Interface replacements in a minibinder against Rhizobium meliloti R02378

The target was the uncharacterized protein R02378 from Rhizobium meliloti.

Target sequence: MALYIKDPTVDRMAEKLQERLGVRTKTDAVRIALQHELDRVEDEIPLREKLAALRQQARDRLGPPVHGIDMKKLMDELWEEGE

Starting binder sequence: SYTKRALRLGKKIAKTLKDEPDFSELFMEVFENHIKRALLGLGSAKELASALRKDINDIVKQLMKEDIEEKKKKRVKKLAKKLIKAYAMVAANN

In silico complex, binder last:
């Protein structure tokens, strides 16, 4: 749980952050700051990369596409009904 | 039939997302892979239902984070819940 900060410049920054945030420990202050930066980096990821990750998760779960079902044919039947 | 209901719900979700092509394409690819496995009986009913629910919920969760009309998000979420239920019945009848 405790964070050890050897660099005195970084330690002083953590103390200032702790004071500014009003939190009990330097560890909590650093955790909040790191979470903020992680969130900001996540928001910079393009949507296409996020969706590609979801696509890959689904493929990892199911494996490669299976054959023997003509999905275009099944979906075309629905389109004909729904026009 | 549960298969027609699931396919119809999938079509409605894709139509609701037609102005969001990246989501629509992802959803259709994922949904089609799941429905094929259920129709071929490639897994237990519980495994098939759980796998689709996880993938669909992940897509919906990402959609909810985007700056998209709230009415569209709400409709997709509602349809996704119905799809998950209908798909569970497809899996159970194989």
């Amino acid at each position: 749980m405790a964070l050890y900060i050897k660099d005195p410049t970084v330690d002083r920054m953590a103390e200032k952050l702790q004071e500014r945030l009003g939190v009990r420990t330097k560890t909590d202050a650093v955790r909040i700051a790191l979470q903020h930066e992680l969130d900001r980096v996540e928001d910079e990821i393009p949507l296409r990369e996020k969706l590609a990750a979801l696509r890959q998760q689904a493929r990892d779960r199911l494996g490669p596409p299976v054959h023997g079902i003509d999905m275009k044919k099944l979906m075309d039947e629905l389109w004909e009904e729904g026009e | 039939s549960y298969t027609k209901r699931a396919l119809r719900l999938g079509k409605k979700i894709a139509k609701t997302l037609k102005d969001e092509p990246d989501f629509s394409e992802l959803f259709m690819e994922v949904f089609e892979n799941h429905i094929k496995r259920a129709l071929l009986g490639l897994g237990s009913a519980k495994e098939l239902a759980s796998a689709l629910r996880k993938d669909i919920n992940d897509i919906v969760k990402q959609l909810m984070k985007e700056d998209i009309e709230e009415k569209k998000k709400k409709r997709v979420k509602k349809l996704a819940k119905k799809l998950i239920k209908a798909y569970a019945m497809v899996a159970a009848n194989n």

All structures and effects on binding described here were computed from a structure prediction model's assessment of the interface, and none was measured.

The binder replacement K36→Q, in helix 2, ranked about level with the starting design, which remained the reference, meaning the best design so far. Lysine had lain against target V66, I69 and M71. Glutamine kept I69 and M71 and hydrogen-bonded to the I69 backbone, but it lost V66, as did binder R37 and L40. The gain and the losses may have cancelled.

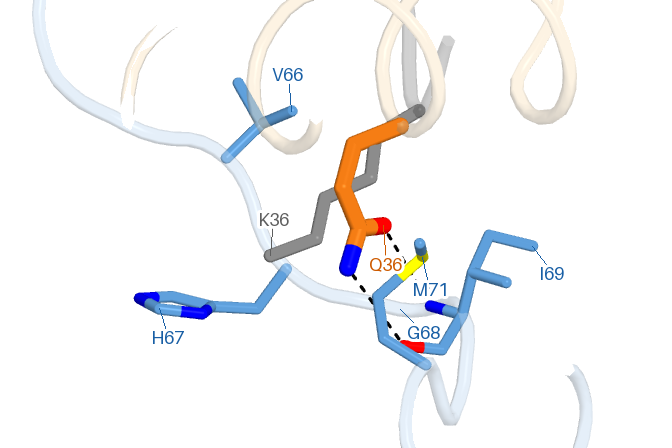
Binder K36→Q beside target V66, H67, G68, I69 and M71, with the old side chain gray, the new one orange and target residues blue. Dashes in these pictures mark polar contacts in a single prediction; some don't hold up in repeat predictions, and the text doesn't count them.

A51→Y, in binder helix 3, left predicted affinity essentially unchanged. Both side chains rested against target R61, so the much larger ring found no additional partner. Elsewhere, new hydrogen bonds to target Q57 and V66 came with the loss of nonpolar contacts.

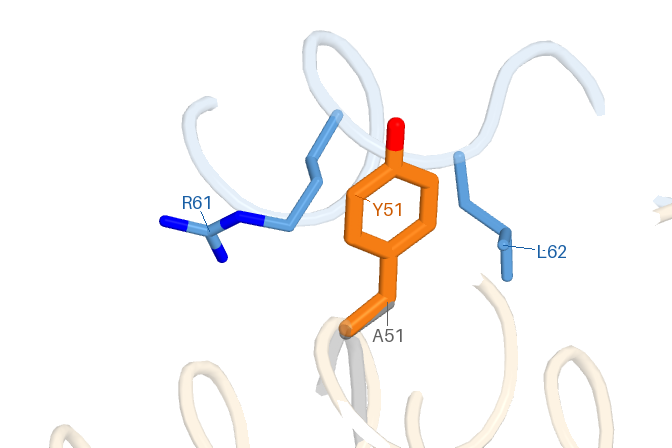
Binder A51→Y with target R61 and L62.

The helix 2 mutant R37→K also ranked alongside the reference. Lysine preserved the positive charge, the hydrogen bond to the backbone of target L62 and the contacts with target L62 and V66, suggesting that either long basic side chain could fill this role.

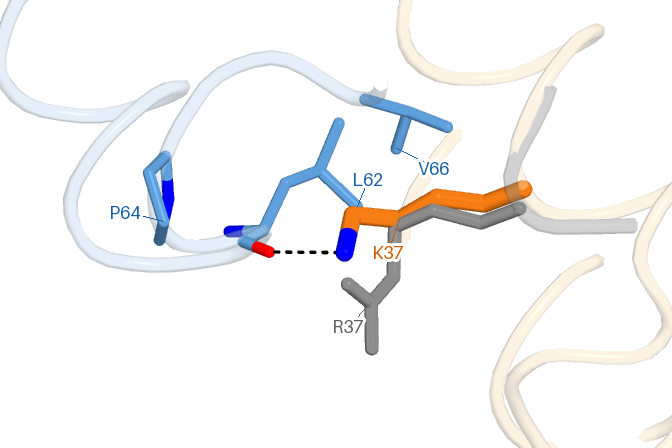
Binder R37→K with target L62, P64 and V66.

With H34→Y, in helix 2, predicted affinity stayed about the same. Tyrosine met target L62 as histidine had, and exchanging one ring for another apparently offered this aliphatic neighbor no better fit.

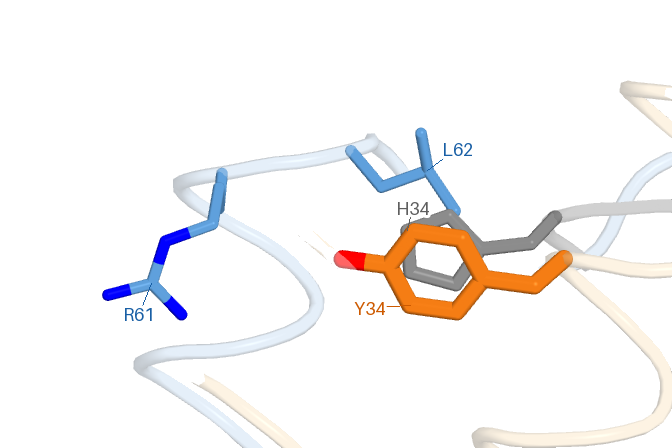
Binder H34→Y near target R61 and L62.

The K36→W mutant was predicted to bind more weakly and was set aside. It could not be placed on the target with confidence, so its contacts were unknown. A rigid, bulky indole may have been hard to accommodate where the flexible lysine had run along target V66, I69 and M71.

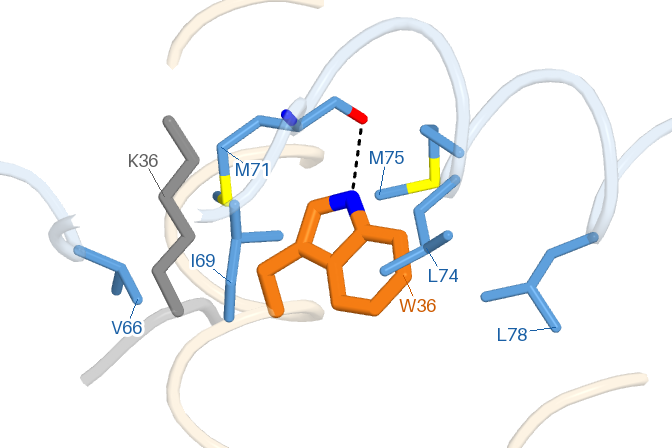
Binder K36→W with target V66, I69, M71, L74, M75 and L78.

Q62→Y, in helix 3, ranked lower than the reference. Glutamine had contacted target K50 and L54, whereas the mutant gave no reliable bound arrangement. The aromatic ring may have crowded this part of the target helix, although no dependable contacts were available to confirm that.

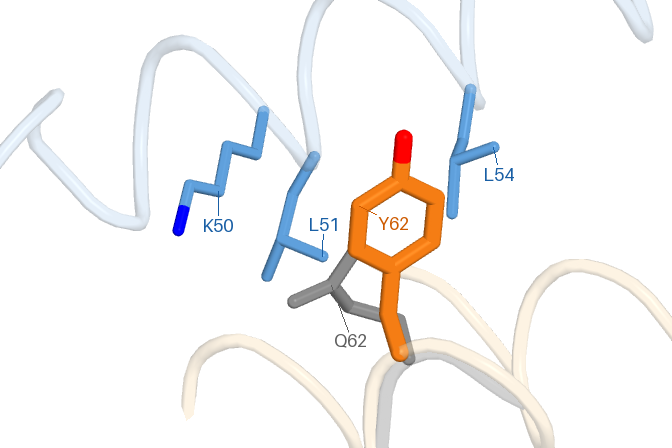
Binder Q62→Y with target K50, L51 and L54.

K54→D, in helix 3, made no appreciable difference to the ranking. Lysine had leaned against target R61, which the shorter aspartate scarcely reached. A negative charge might be expected to suit an arginine neighbor, but no salt bridge formed.

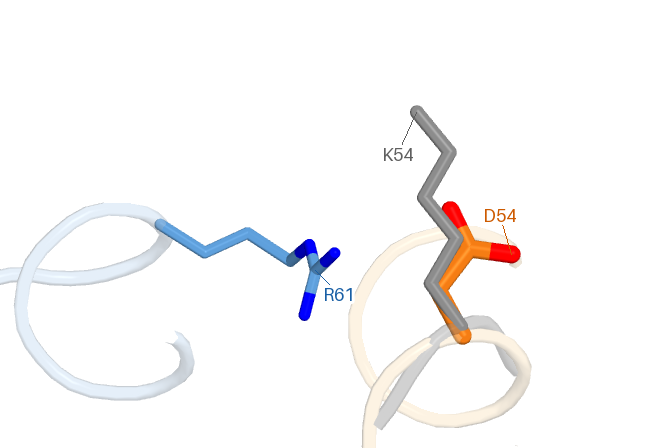
Binder K54→D and target R61.

Predicted affinity held steady with L7→Y in helix 1. Tyrosine retained the leucine's contact with target M75 and extended to M71, both of which can pair well with aromatic rings. The salt bridges from binder K4 to target E81 and from binder E29 to target R59 disappeared, however, possibly offsetting the broader contact.

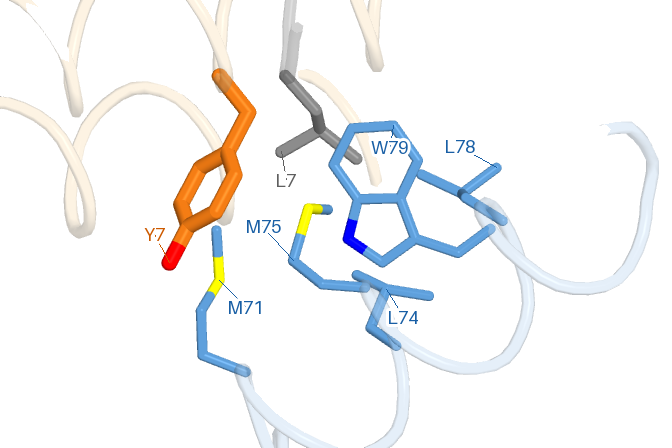
Binder L7→Y with target M71, L74, M75, L78 and W79.

E66→I, in a binder loop, ranked about the same as the reference. Glutamate had rested on target L47, while isoleucine only grazed it. The added hydrophobicity was probably of little use with so little reach toward the leucine.

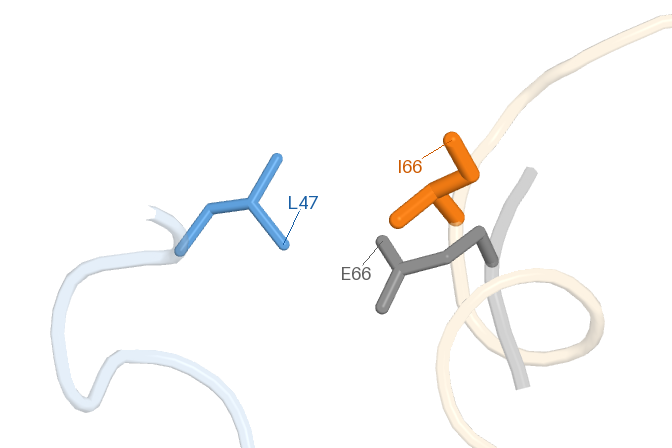
Binder E66→I and target L47.

The Q62→E mutant was predicted to bind about as tightly as the reference. Glutamate kept the contacts with target K50 and L54 and added a salt bridge to K50. Together with the tyrosine result, this suggested that a glutamine-like shape mattered more here than charge.

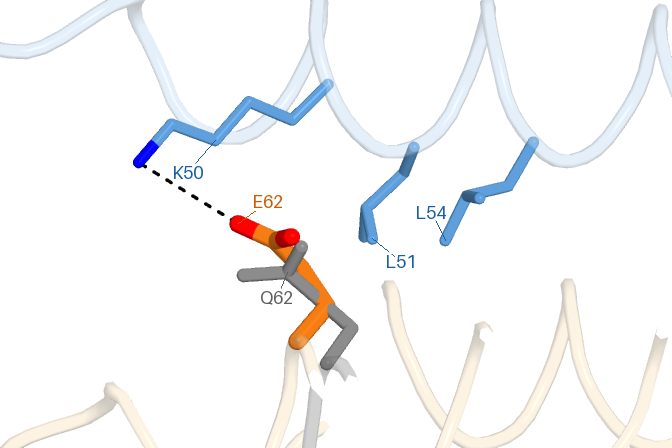
Binder Q62→E with target K50, L51 and L54.

K4→I, in helix 1, had no clear effect on predicted affinity. The salt bridge to target E81 gave way to a nonpolar contact with target L78, in what appeared to be an even exchange.

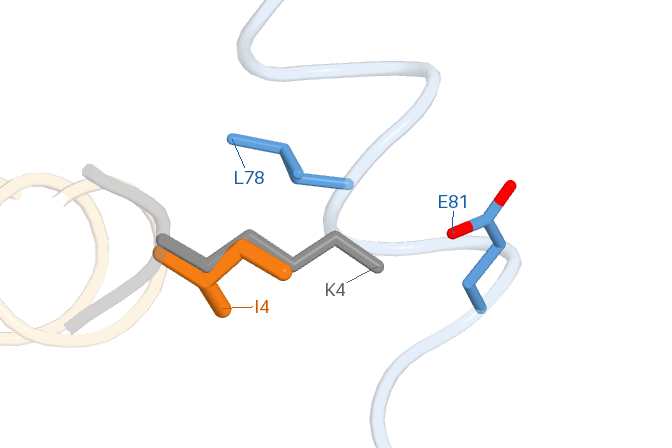
Binder K4→I near target L78 and E81.

A larger replacement at the same position, K4→W, likewise ranked level with the reference. Tryptophan gave up the bridge to target E81 and spread across L78, W79 and E83. Tolerance of such different side chains implied that contacts near the target's C-terminus contributed little from this position.

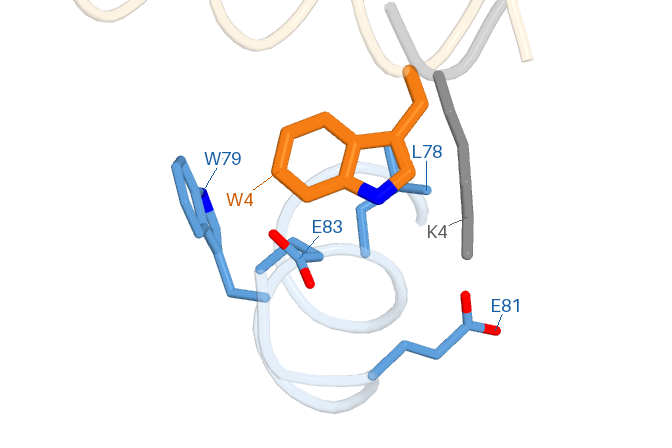
Binder K4→W with target L78, W79, E81 and E83.

Predicted affinity increased with D55→S, in helix 3, and this mutant became the reference. Aspartate had contacted target A58 and formed a salt bridge with target R61, whereas serine hydrogen-bonded to R61. Elsewhere, binder N33 gained a hydrogen bond to the backbone of target V66, binder R37 reached target G63, and binder K65 paired with target E42, while binder V30, L40 and A51 lost contacts. The small neutral side chain may have let the helices settle more favorably, but the contacts did not fully explain the result, since the N33 and K65 interactions had also appeared with R37→K.

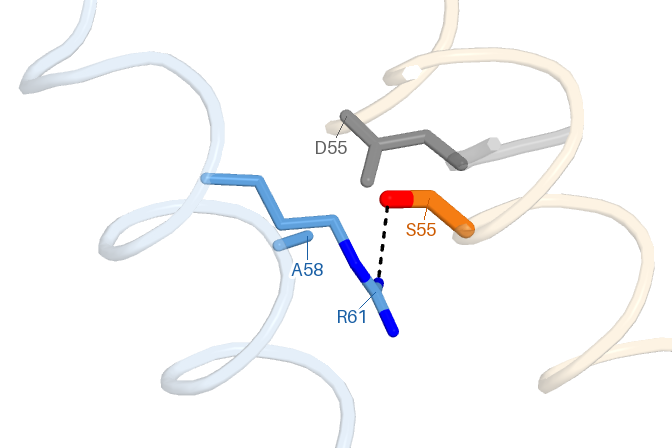
Binder D55→S with target A58 and R61.

Added to the S55 reference, L7→M left the ranking essentially where it was. Leucine had touched target M75, and the flexible methionine also reached M71 and L78. As with tyrosine, wider coverage of this hydrophobic patch brought no predicted benefit, and leucine was retained.

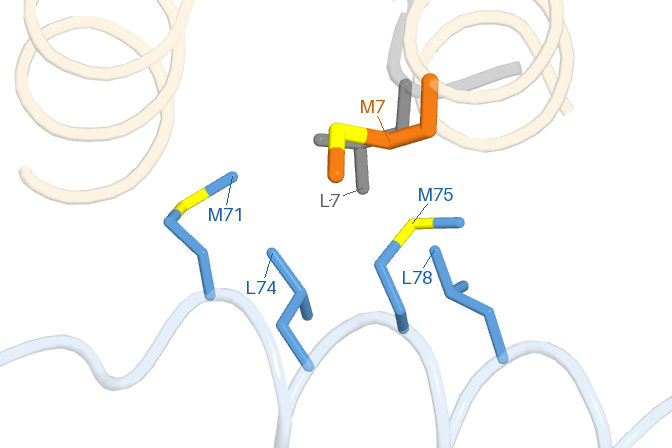
Binder L7→M with target M71, L74, M75 and L78.

K11→F, in helix 1, produced no clear change in predicted affinity. The ring lay against target M75, as the lysine had. The hydrocarbon portion of lysine may already have supplied what this contact needed.

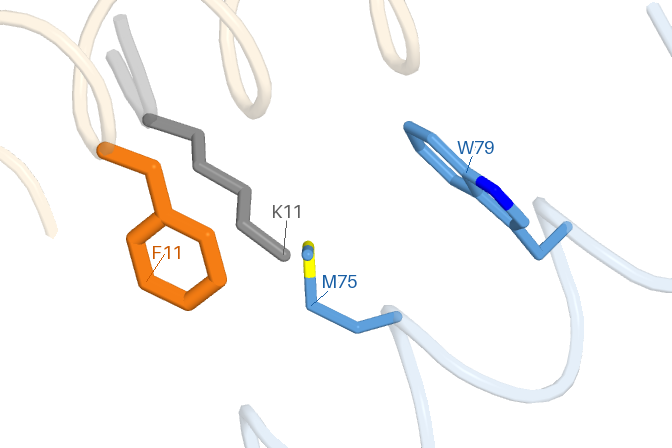
Binder K11→F near target M75 and W79.

The helix 2 mutant D22→Q ranked on a par with the reference. Removing the charge abolished the salt bridge to target R48 and left only marginal contact with target L47, R48 and L51. That ion pair therefore seemed dispensable.

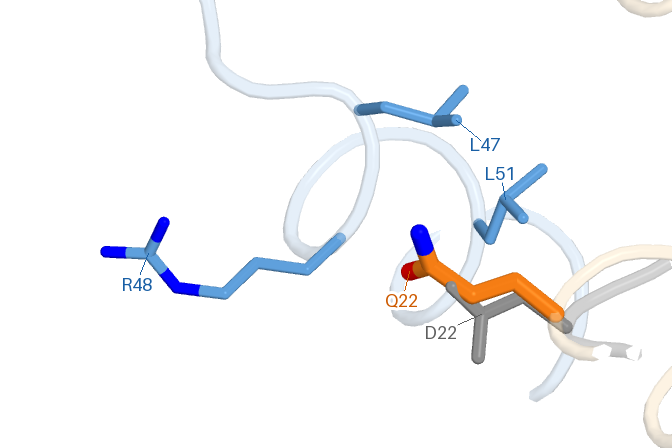
Binder D22→Q with target L47, R48 and L51.

H34→A ranked higher and was carried forward with S55 as the new reference. Alanine kept the histidine's contact with target L62. Nearby, binder V30 regained target A58, and binder A51 met target R61 and L62. Because tyrosine had made no difference here, removing the ring plausibly allowed binder helices 2 and 3 to sit closer to the target helix.

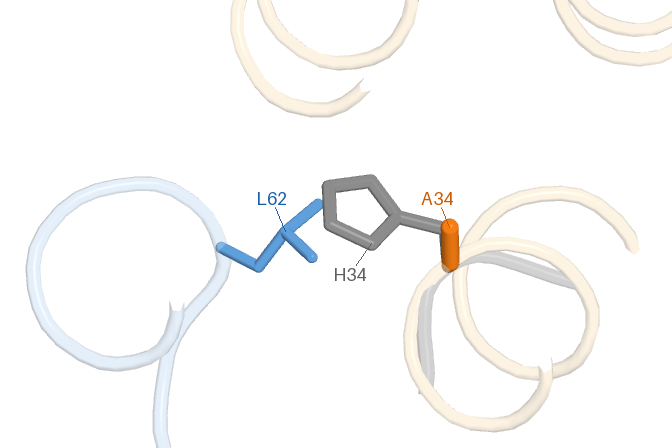
Binder H34→A and target L62.

On the reference carrying A34 and S55, the K36→Q mutant was predicted to bind more tightly and was adopted. Lysine had contacted target V66, I69 and M71 and hydrogen-bonded to the V66 backbone. Glutamine kept those neighbors, added H67 and bonded instead to the backbone of G68 and I69, while binder E29 gained contact with target P65. An amide can both donate and accept hydrogen bonds, which suits an exposed loop backbone. The same replacement had been neutral in the starting design, so its benefit apparently depended on A34, S55 or both.

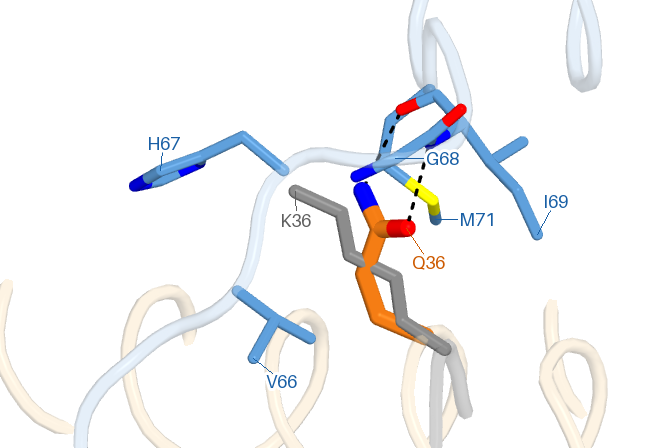
Binder K36→Q with target V66, H67, G68, I69 and M71.

The best design overall was H34→A + K36→Q + D55→S. It ranked far higher than the starting design, and its interface was predicted with moderate confidence.

Final binder sequence: SYTKRALRLGKKIAKTLKDEPDFSELFMEVFENAIQRALLGLGSAKELASALRKSINDIVKQLMKEDIEEKKKKRVKKLAKKLIKAYAMVAANN

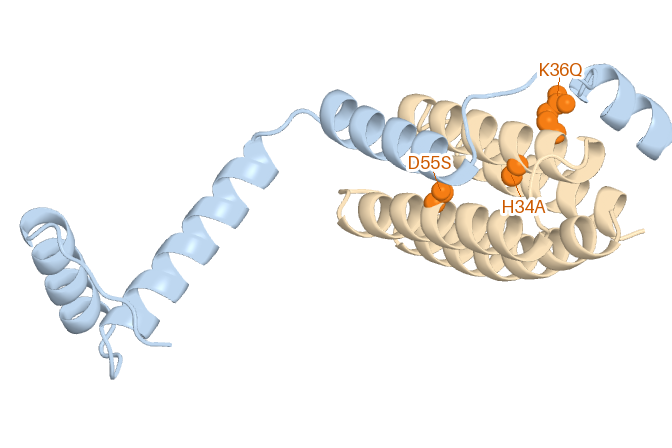
The final complex, with the target pale blue, the binder pale orange and side chains that differ from the start as orange spheres.

Taken together, the predictions favored an interface carried mainly by binder helix 2. Its nonpolar F23, L26 and V30 covered target L47, L51, L54 and A58, while binder I35, L39, L40 and the adjoining L42 covered target V66, I69 and M71. Binder E29 paired with target R55 and R59, and binder N33 bonded to the target loop backbone, although none of these positions was varied. Among those tested, the preferred combination was a small residue at binder position 34 against target L62, a small neutral hydrogen-bonding residue at 55 beside target R61 and, in their company, glutamine at 36 along the target loop. Arginine or lysine served at binder position 37, and glutamine or glutamate at 62. The predictions disfavored bulky aromatics at binder positions 36 and 62, and gave no reward for extra hydrophobic contact from helix 1 or an added salt bridge to target K50.